The target was a bacterial YCII-related domain-containing protein.

Target sequence: MQFVVTAYDHTDPEAFNRRLENRQAHLEGIRAMAKEGTFISGGAILNDEGRMVGSTVHVEFENREALDLWLKSDPYVTGRVWNEIDVREIKLVNITT

Starting minibinder sequence: NSEERRELIEEIEENLEDFIDDVEDVLRFIRRSSSGSASDREYLAAMIAFLVRNAPRILALFIALLR

Predicted structure:
Amino acid sequence: MQFVVTAYDHTDPEAFNRRLENRQAHLEGIRAMAKEGTFISGGAILNDEGRMVGSTVHVEFENREALDLWLKSDPYVTGRVWNEIDVREIKLVNITT
Amino acid sequence: NSEERRELIEEIEENLEDFIDDVEDVLRFIRRSSSGSASDREYLAAMIAFLVRNAPRILALFIALLR
Repeated sequence: MQFVVTAYDHTDPEAFNRRLENRQAHLEGIRAMAKEGTFISGGAILNDEGRMVGSTVHVEFENREALDLWLKSDPYVTGRVWNEIDVREIKLVNITT
Repeated sequence: NSEERRELIEEIEENLEDFIDDVEDVLRFIRRSSSGSASDREYLAAMIAFLVRNAPRILALFIALLR
């Protein structure tokens, strides 16, 4: 099953510093997921000023329960970077060029 | 040994990719930020401080590769 995860960061003055502090650990997990085929694509959500305010991630898991287990362990969740997290099932197109 | 060398090279490549991505984020913010506000300078300073904090880690990996 494919999902889009749309997450917005906490807005307290320290939230961006927490994002920076957890970035390496988050990317380590994302690289491991990419090798397993569970991470498809993703990146930071930018506001109109170009500030990082969230993340969007396309993932593939066997089911929603497997996705929820990942979210419980992701450094952006455990490190209180992501505040609002929306999960929606999607169907990605396969476009080759 | 050759396995340790390959692992160090891969780690360096990953850290450089991340560092370059962080530099691109800084440059993108500079180009898009039209105000010289204290808030924008503080945000930019946090991004730059993060780059400075990570540079010694990359250098340490290169030093390990030379051994």

Every structure and binding outcome here was computed, and nothing was measured.

## Trial 1: F29N, D40N and F50M

We began with three edits to the binder. F29, on helix 1, lay against G50 and R51 in a target loop. On helix 2, D40 formed a salt bridge with that same R51, and F50 rested on the target's L20 and R23.

Predicted affinity decreased, and the starting design remained the parent sequence. The variant could not be placed reliably on the target. Losing two aromatic rings and a charge probably removed too much support, though we could not single out one edit.

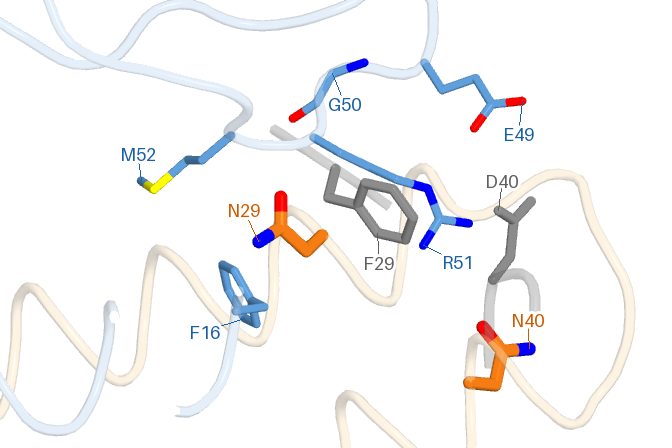
F29N and D40N near target F16, E49, G50, R51 and M52, with old side chains in gray, new ones in orange and target residues in blue. Throughout, dashed lines are the polar contacts of just the one model drawn; the text counts only contacts that most of the models share.

## Trial 2: F29H and R32N

Both edits sat on binder helix 1, where F29 covered target G50 and R51, while R32 only brushed the target stretch from L46 to G50.

This was a poorer predicted binder, and it was set aside. Its position on the target was uncertain. Histidine, smaller and more polar than phenylalanine, may have covered the loop less well, but R32N could also have contributed.

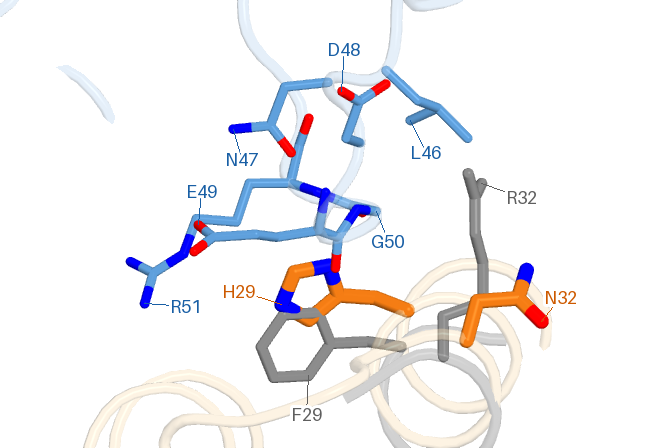
F29H and R32N, overlaid on the parent's pose, beside target L46 through R51.

## Trial 3: E14N and R57E

Next came binder E14, on helix 1, which leaned on target R31, and binder R57, on helix 2, which hydrogen-bonded to target Q24.

Predicted affinity stayed about level, so the parent sequence was kept. N14 still lay against R31 and added a backbone hydrogen bond, whereas E57 hardly reached Q24. Elsewhere, binder E10 gained a salt bridge to target K35. The gains and the loss may have cancelled.

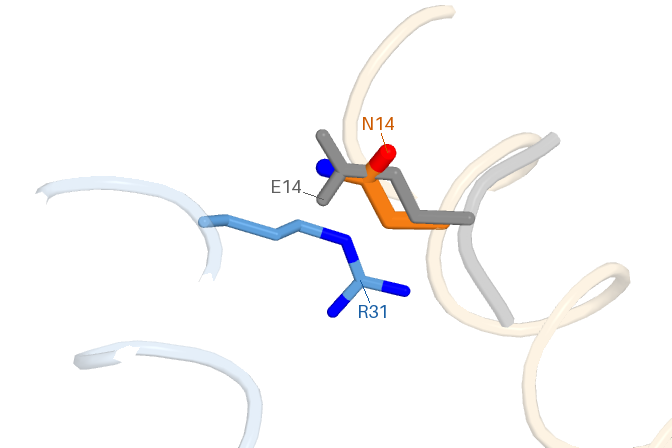
E14N beside target R31.

## Trial 4: A45R

What about a long, charged side chain in place of a small one? A45, on binder helix 2, had no consistent contact with the target.

The variant was neither a better nor a poorer predicted binder, and the edit was dropped. Arginine found no lasting partner either, which suggested that this position lay outside the interface.

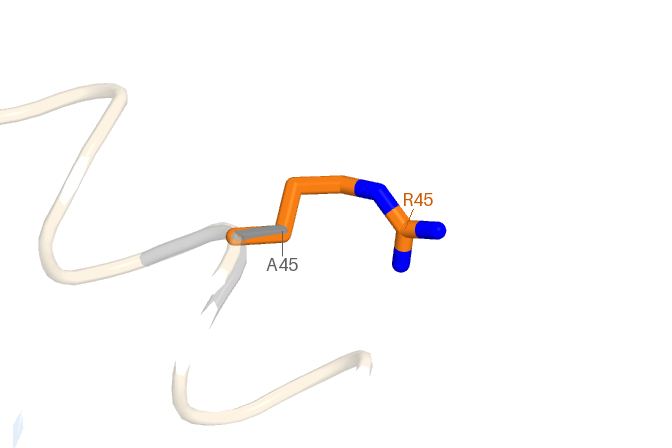
A45R, with no target residue near enough to be drawn.

## Trial 5: D40F and Y43A

On binder helix 2, D40 paired with target R51. Y43, a turn away, nestled against target F16 and R51 and hydrogen-bonded to the backbone of target M52.

These edits decreased predicted affinity and were not kept. No dependable arrangement of the complex emerged. Phenylalanine could not supply aspartate's charge, and alanine had neither tyrosine's ring nor its hydroxyl, so either edit could have loosened the hold around R51.

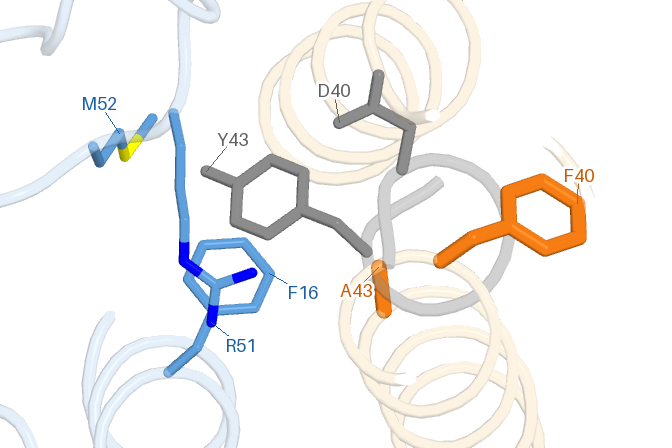
Y43A and D40F with target F16, R51 and M52.

## Trial 6: D21K, F29T and R32Y

Back on binder helix 1, D21 made a salt bridge with target R23, F29 met target G50 and R51, and R32 skimmed target L46 through G50.

The result was a poorer predicted binder with no trustworthy placement, and the parent sequence stood. Lysine may have repelled R23, and threonine offered the loop much less surface than phenylalanine. The part played by the new tyrosine was unknown.

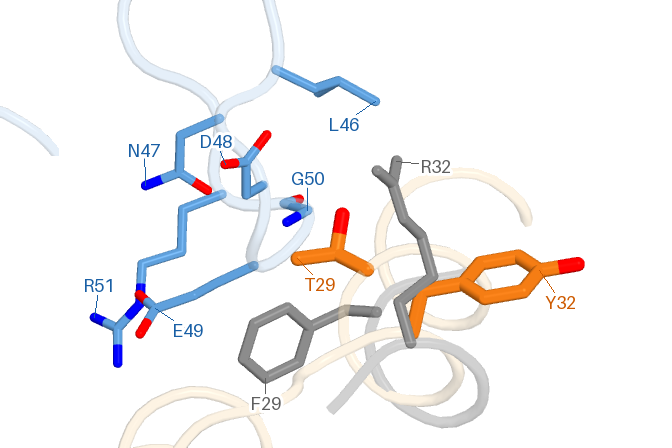
R32Y and F29T, superimposed on the parent's pose, near target L46 through R51.

## Trial 7: I30A and F50Y

I30, on binder helix 1, made no sustained contact with the target. F50, on helix 2, sat against L20 and R23 on the target's helical surface.

Predicted affinity increased, and both edits entered the parent sequence. Y50 kept the same two neighbors, and A30 remained out of contact, so the contacts did not explain the gain. A ring with a polar tip might have suited a patch made of leucine and arginine, or alanine might have altered the binder's own packing.

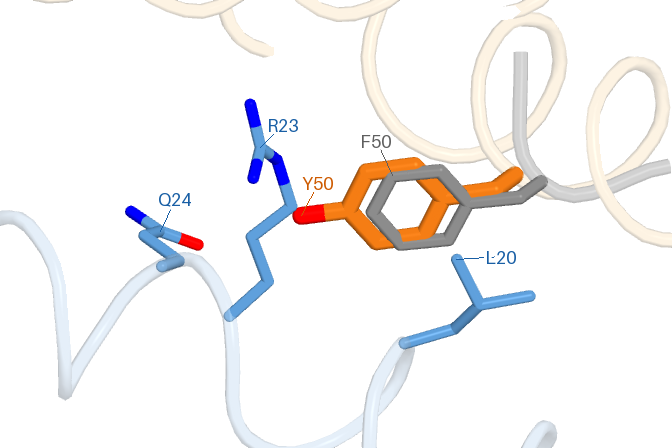
F50Y beside target L20, R23 and Q24.

## Trial 8: D25Y

This edit exchanged a short acid on binder helix 1 for a large aromatic residue. D25 had been resting against target M52.

The variant was a far better predicted binder and became the parent sequence. Y25 lay across target L46 and M52 and hydrogen-bonded to the backbone of G50 and M52. Farther off, binder E10 gained a salt bridge with target K35, and binder R57 settled against target Q24.

Here we could credit a single edit. The likely reason was that a ring suited the nonpolar leucine and methionine much better than a carboxylate did, while the hydroxyl could reach the loop's backbone.

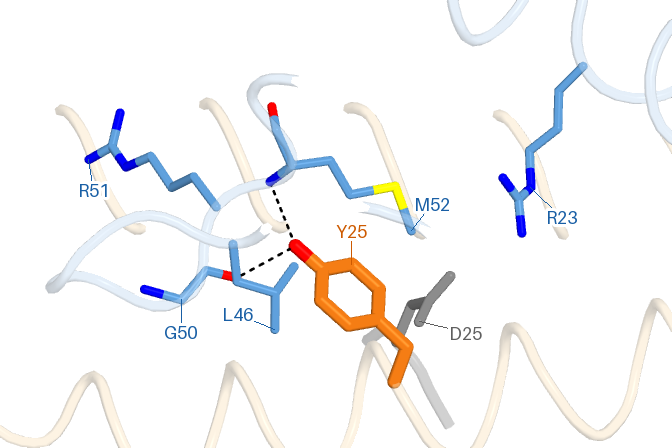
D25Y among target R23, L46, G50, R51 and M52.

## Trial 9: E14N and M47L

In the new parent sequence, binder E14 formed salt bridges with target R31 and K35, and also met R31 through packing and a backbone hydrogen bond. M47, on binder helix 2, touched target F16.

There was little change in predicted affinity, and neither edit was retained. N14 lost both salt bridges but kept its other contacts and added a hydrogen bond to R31, perhaps in compensation. L47 still touched F16, as one might expect from an exchange of similar hydrophobic residues.

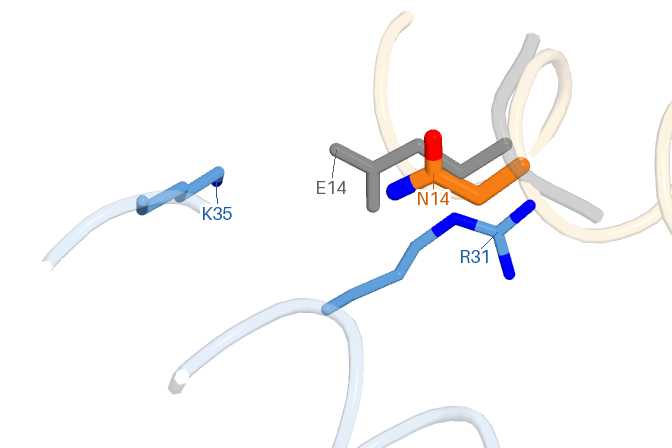
E14N with target R31 and K35.

## Trial 10: E14N and N15R

This time E14N came with an edit to its neighbor on binder helix 1. E14 engaged target R31 and K35, while N15 only grazed target Q24.

Predicted affinity held roughly steady, and the parent sequence was unchanged. N14 again traded its salt bridges for a hydrogen bond, and R15 lay along Q24 and hydrogen-bonded to it. Binder M47 picked up target L20, but binder R57 lost its packing against Q24. One arginine may simply have taken over from another.

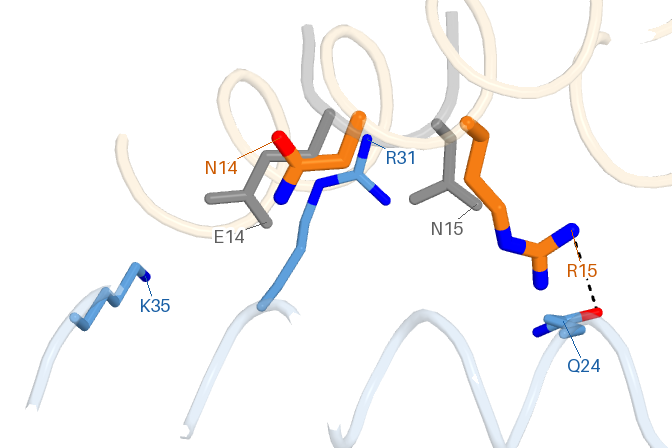
E14N and N15R near target Q24, R31 and K35.

## Trial 11: E42K

Now consider a charge reversal on binder helix 2, where E42 had no regular partner on the target.

This gave a comparable predicted binder and was not carried forward. Lysine made no persistent contact either, so the sign of the charge here seemed to matter little.

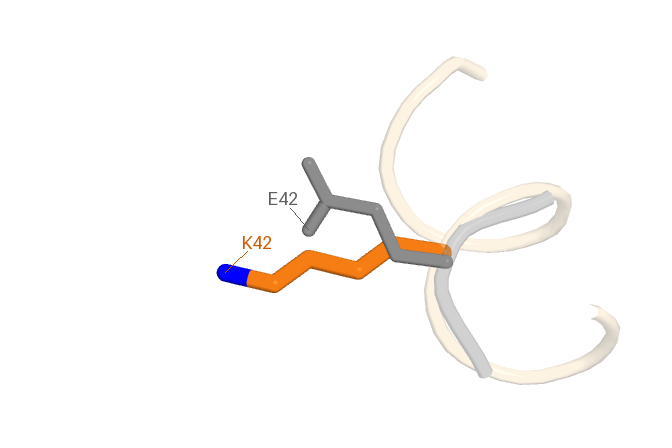
E42K, with no target residue within drawing distance.

## Trial 12: S39T, D40S and Y43F

Three residues on binder helix 2 converged on target R51: S39 through a hydrogen bond, D40 through a salt bridge and Y43 through packing. Y43 also touched target F16 and hydrogen-bonded to the backbone of target M52.

Predicted affinity decreased sharply, and the edits were discarded. T39 scarcely reached R51, and S40 lost steady contact. F43 still sat against F16 and R51, but without a hydroxyl it lost the bond to M52. Since the ring's packing survived, and binder M47 even gained target L20, the missing polar contacts were the likely cause, though their separate shares were unclear.

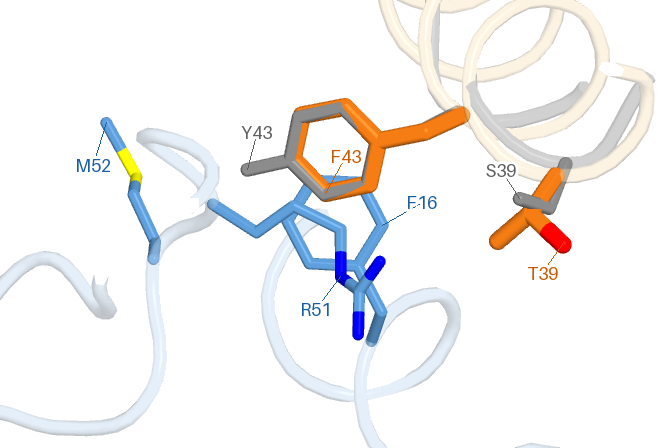
Y43F and S39T beside target F16, R51 and M52.

## Trial 13: F29Y, D40Y and Y50M

These edits spanned both binder helices. F29 lay on target G50 and R51, D40 paired with R51, and Y50 covered target L20 and R23.

A far poorer predicted binder resulted, with no reliable position on the target, so we kept the parent sequence. As in trial 1, the charge at 40 and the ring at 50 disappeared together, which plausibly did the damage. The extra hydroxyl at 29 could not be judged separately.

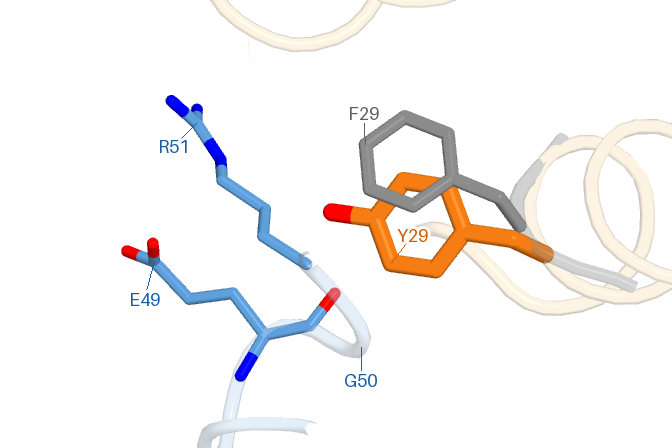
F29Y, overlaid on the parent's pose, beside target E49, G50 and R51.

## Trial 14: D18V, S39A and P56F

D18, on binder helix 1, touched target L27 and formed a salt bridge with target R31. On helix 2, S39 hydrogen-bonded to target R51, and P56 had no stable target contact.

Predicted affinity increased, and all three edits joined the parent sequence. Yet V18 only brushed target R23, L27 and R31, A39 hardly met R51, and F56 found no steady partner. Binder Y50 gained a hydrogen bond to target R23, while binder E10 lost its bridge to target K35 and binder Y25 its bond to the target M52 backbone.

The contacts gave no clear explanation. Proline tends to disrupt helices, so replacing it may have steadied helix 2, but that edit was never tried alone.

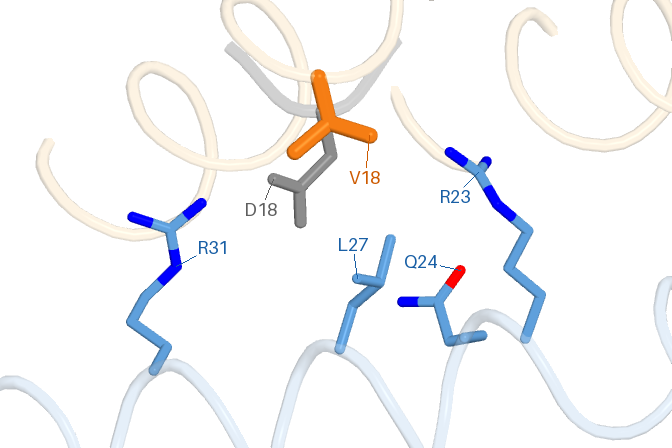
D18V near target R23, Q24, L27 and R31.

## Trial 15: E14N

What did E14N do by itself? In this parent sequence, binder E14 rested on target R31 and made salt bridges with both R31 and K35.

Predicted affinity was essentially unchanged, and glutamate stayed. N14 kept the packing and hydrogen-bonded to R31, while binder E10 regained its bridge to K35. That nearby acid may have helped cover for the lost charge, although trials 9 and 10 had tolerated asparagine without such a gain.

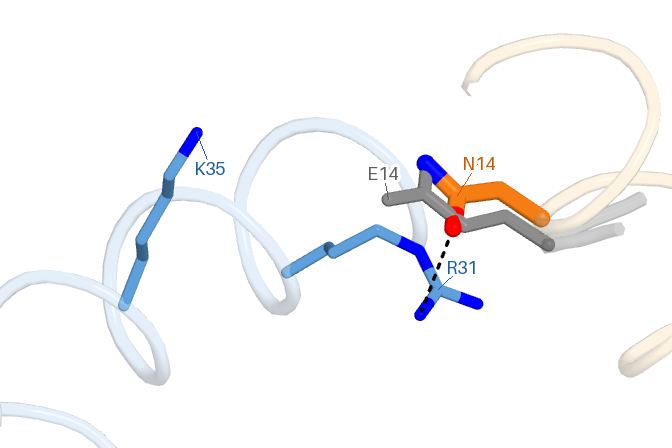
E14N next to target R31 and K35.

## Trial 16: D22E

D22, on binder helix 1, formed a salt bridge with target R23. The edit kept the charge and lengthened the side chain by one methylene group.

The variant was a poorer predicted binder, so aspartate remained. E22 still bridged to R23, and the contacts alone did not account for the decrease. Perhaps the longer, more flexible side chain fitted that spacing less well.

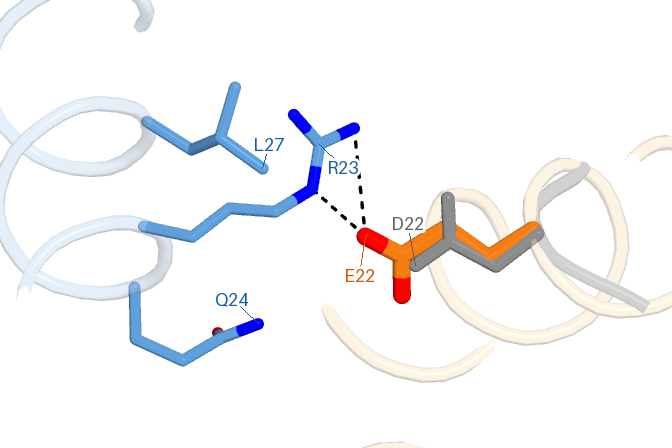
D22E beside target R23, Q24 and L27.

## What the predictions favored

The best design was the parent sequence from trial 14. It carried D18V, D25Y, I30A, S39A, F50Y and P56F, and was a far better predicted binder than the start.

Final sequence: NSEERRELIEEIEENLEVFIDDVEYVLRFARRSSSGSAADREYLAAMIAYLVRNAFRILALFIALLR

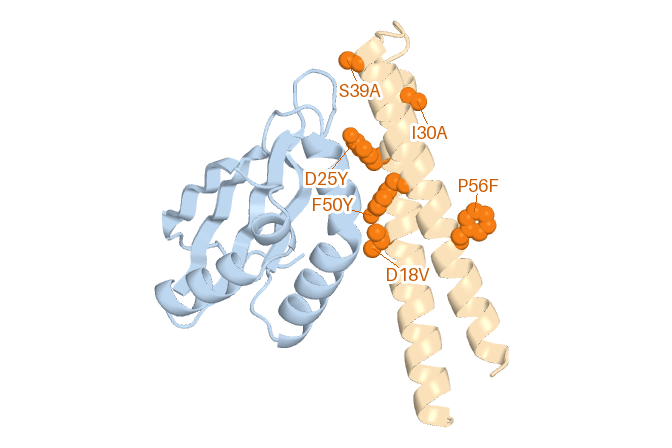
The whole final complex, with the target in pale blue, the binder in pale orange and side chains that differ from the start as orange spheres.

So what did this target want? Above all, the predictions favored aromatic side chains around target L46 and the G50 to M52 loop. Binder Y25, combining nonpolar packing with backbone hydrogen bonding, was the clearest case. Binder F29 and Y43 covered the same loop, and D40 supplied a negative charge for target R51.

Along the target's helical surface, the favored design placed nonpolar A46 and M47 against target F16, Y50 against target L20 and R23, and the short acid D22 opposite R23. Binder E14 and E17 paired with target R31, and binder R57 reached target Q24 and E28. Binder position 14 also accepted asparagine, position 39 did without its hydroxyl, and positions 42 and 45 tolerated positive charge.

The predictions argued against lengthening binder D22, and against replacing F29, D40 or Y43 or removing the ring at 50, although only the D22 warning rested on an edit made alone.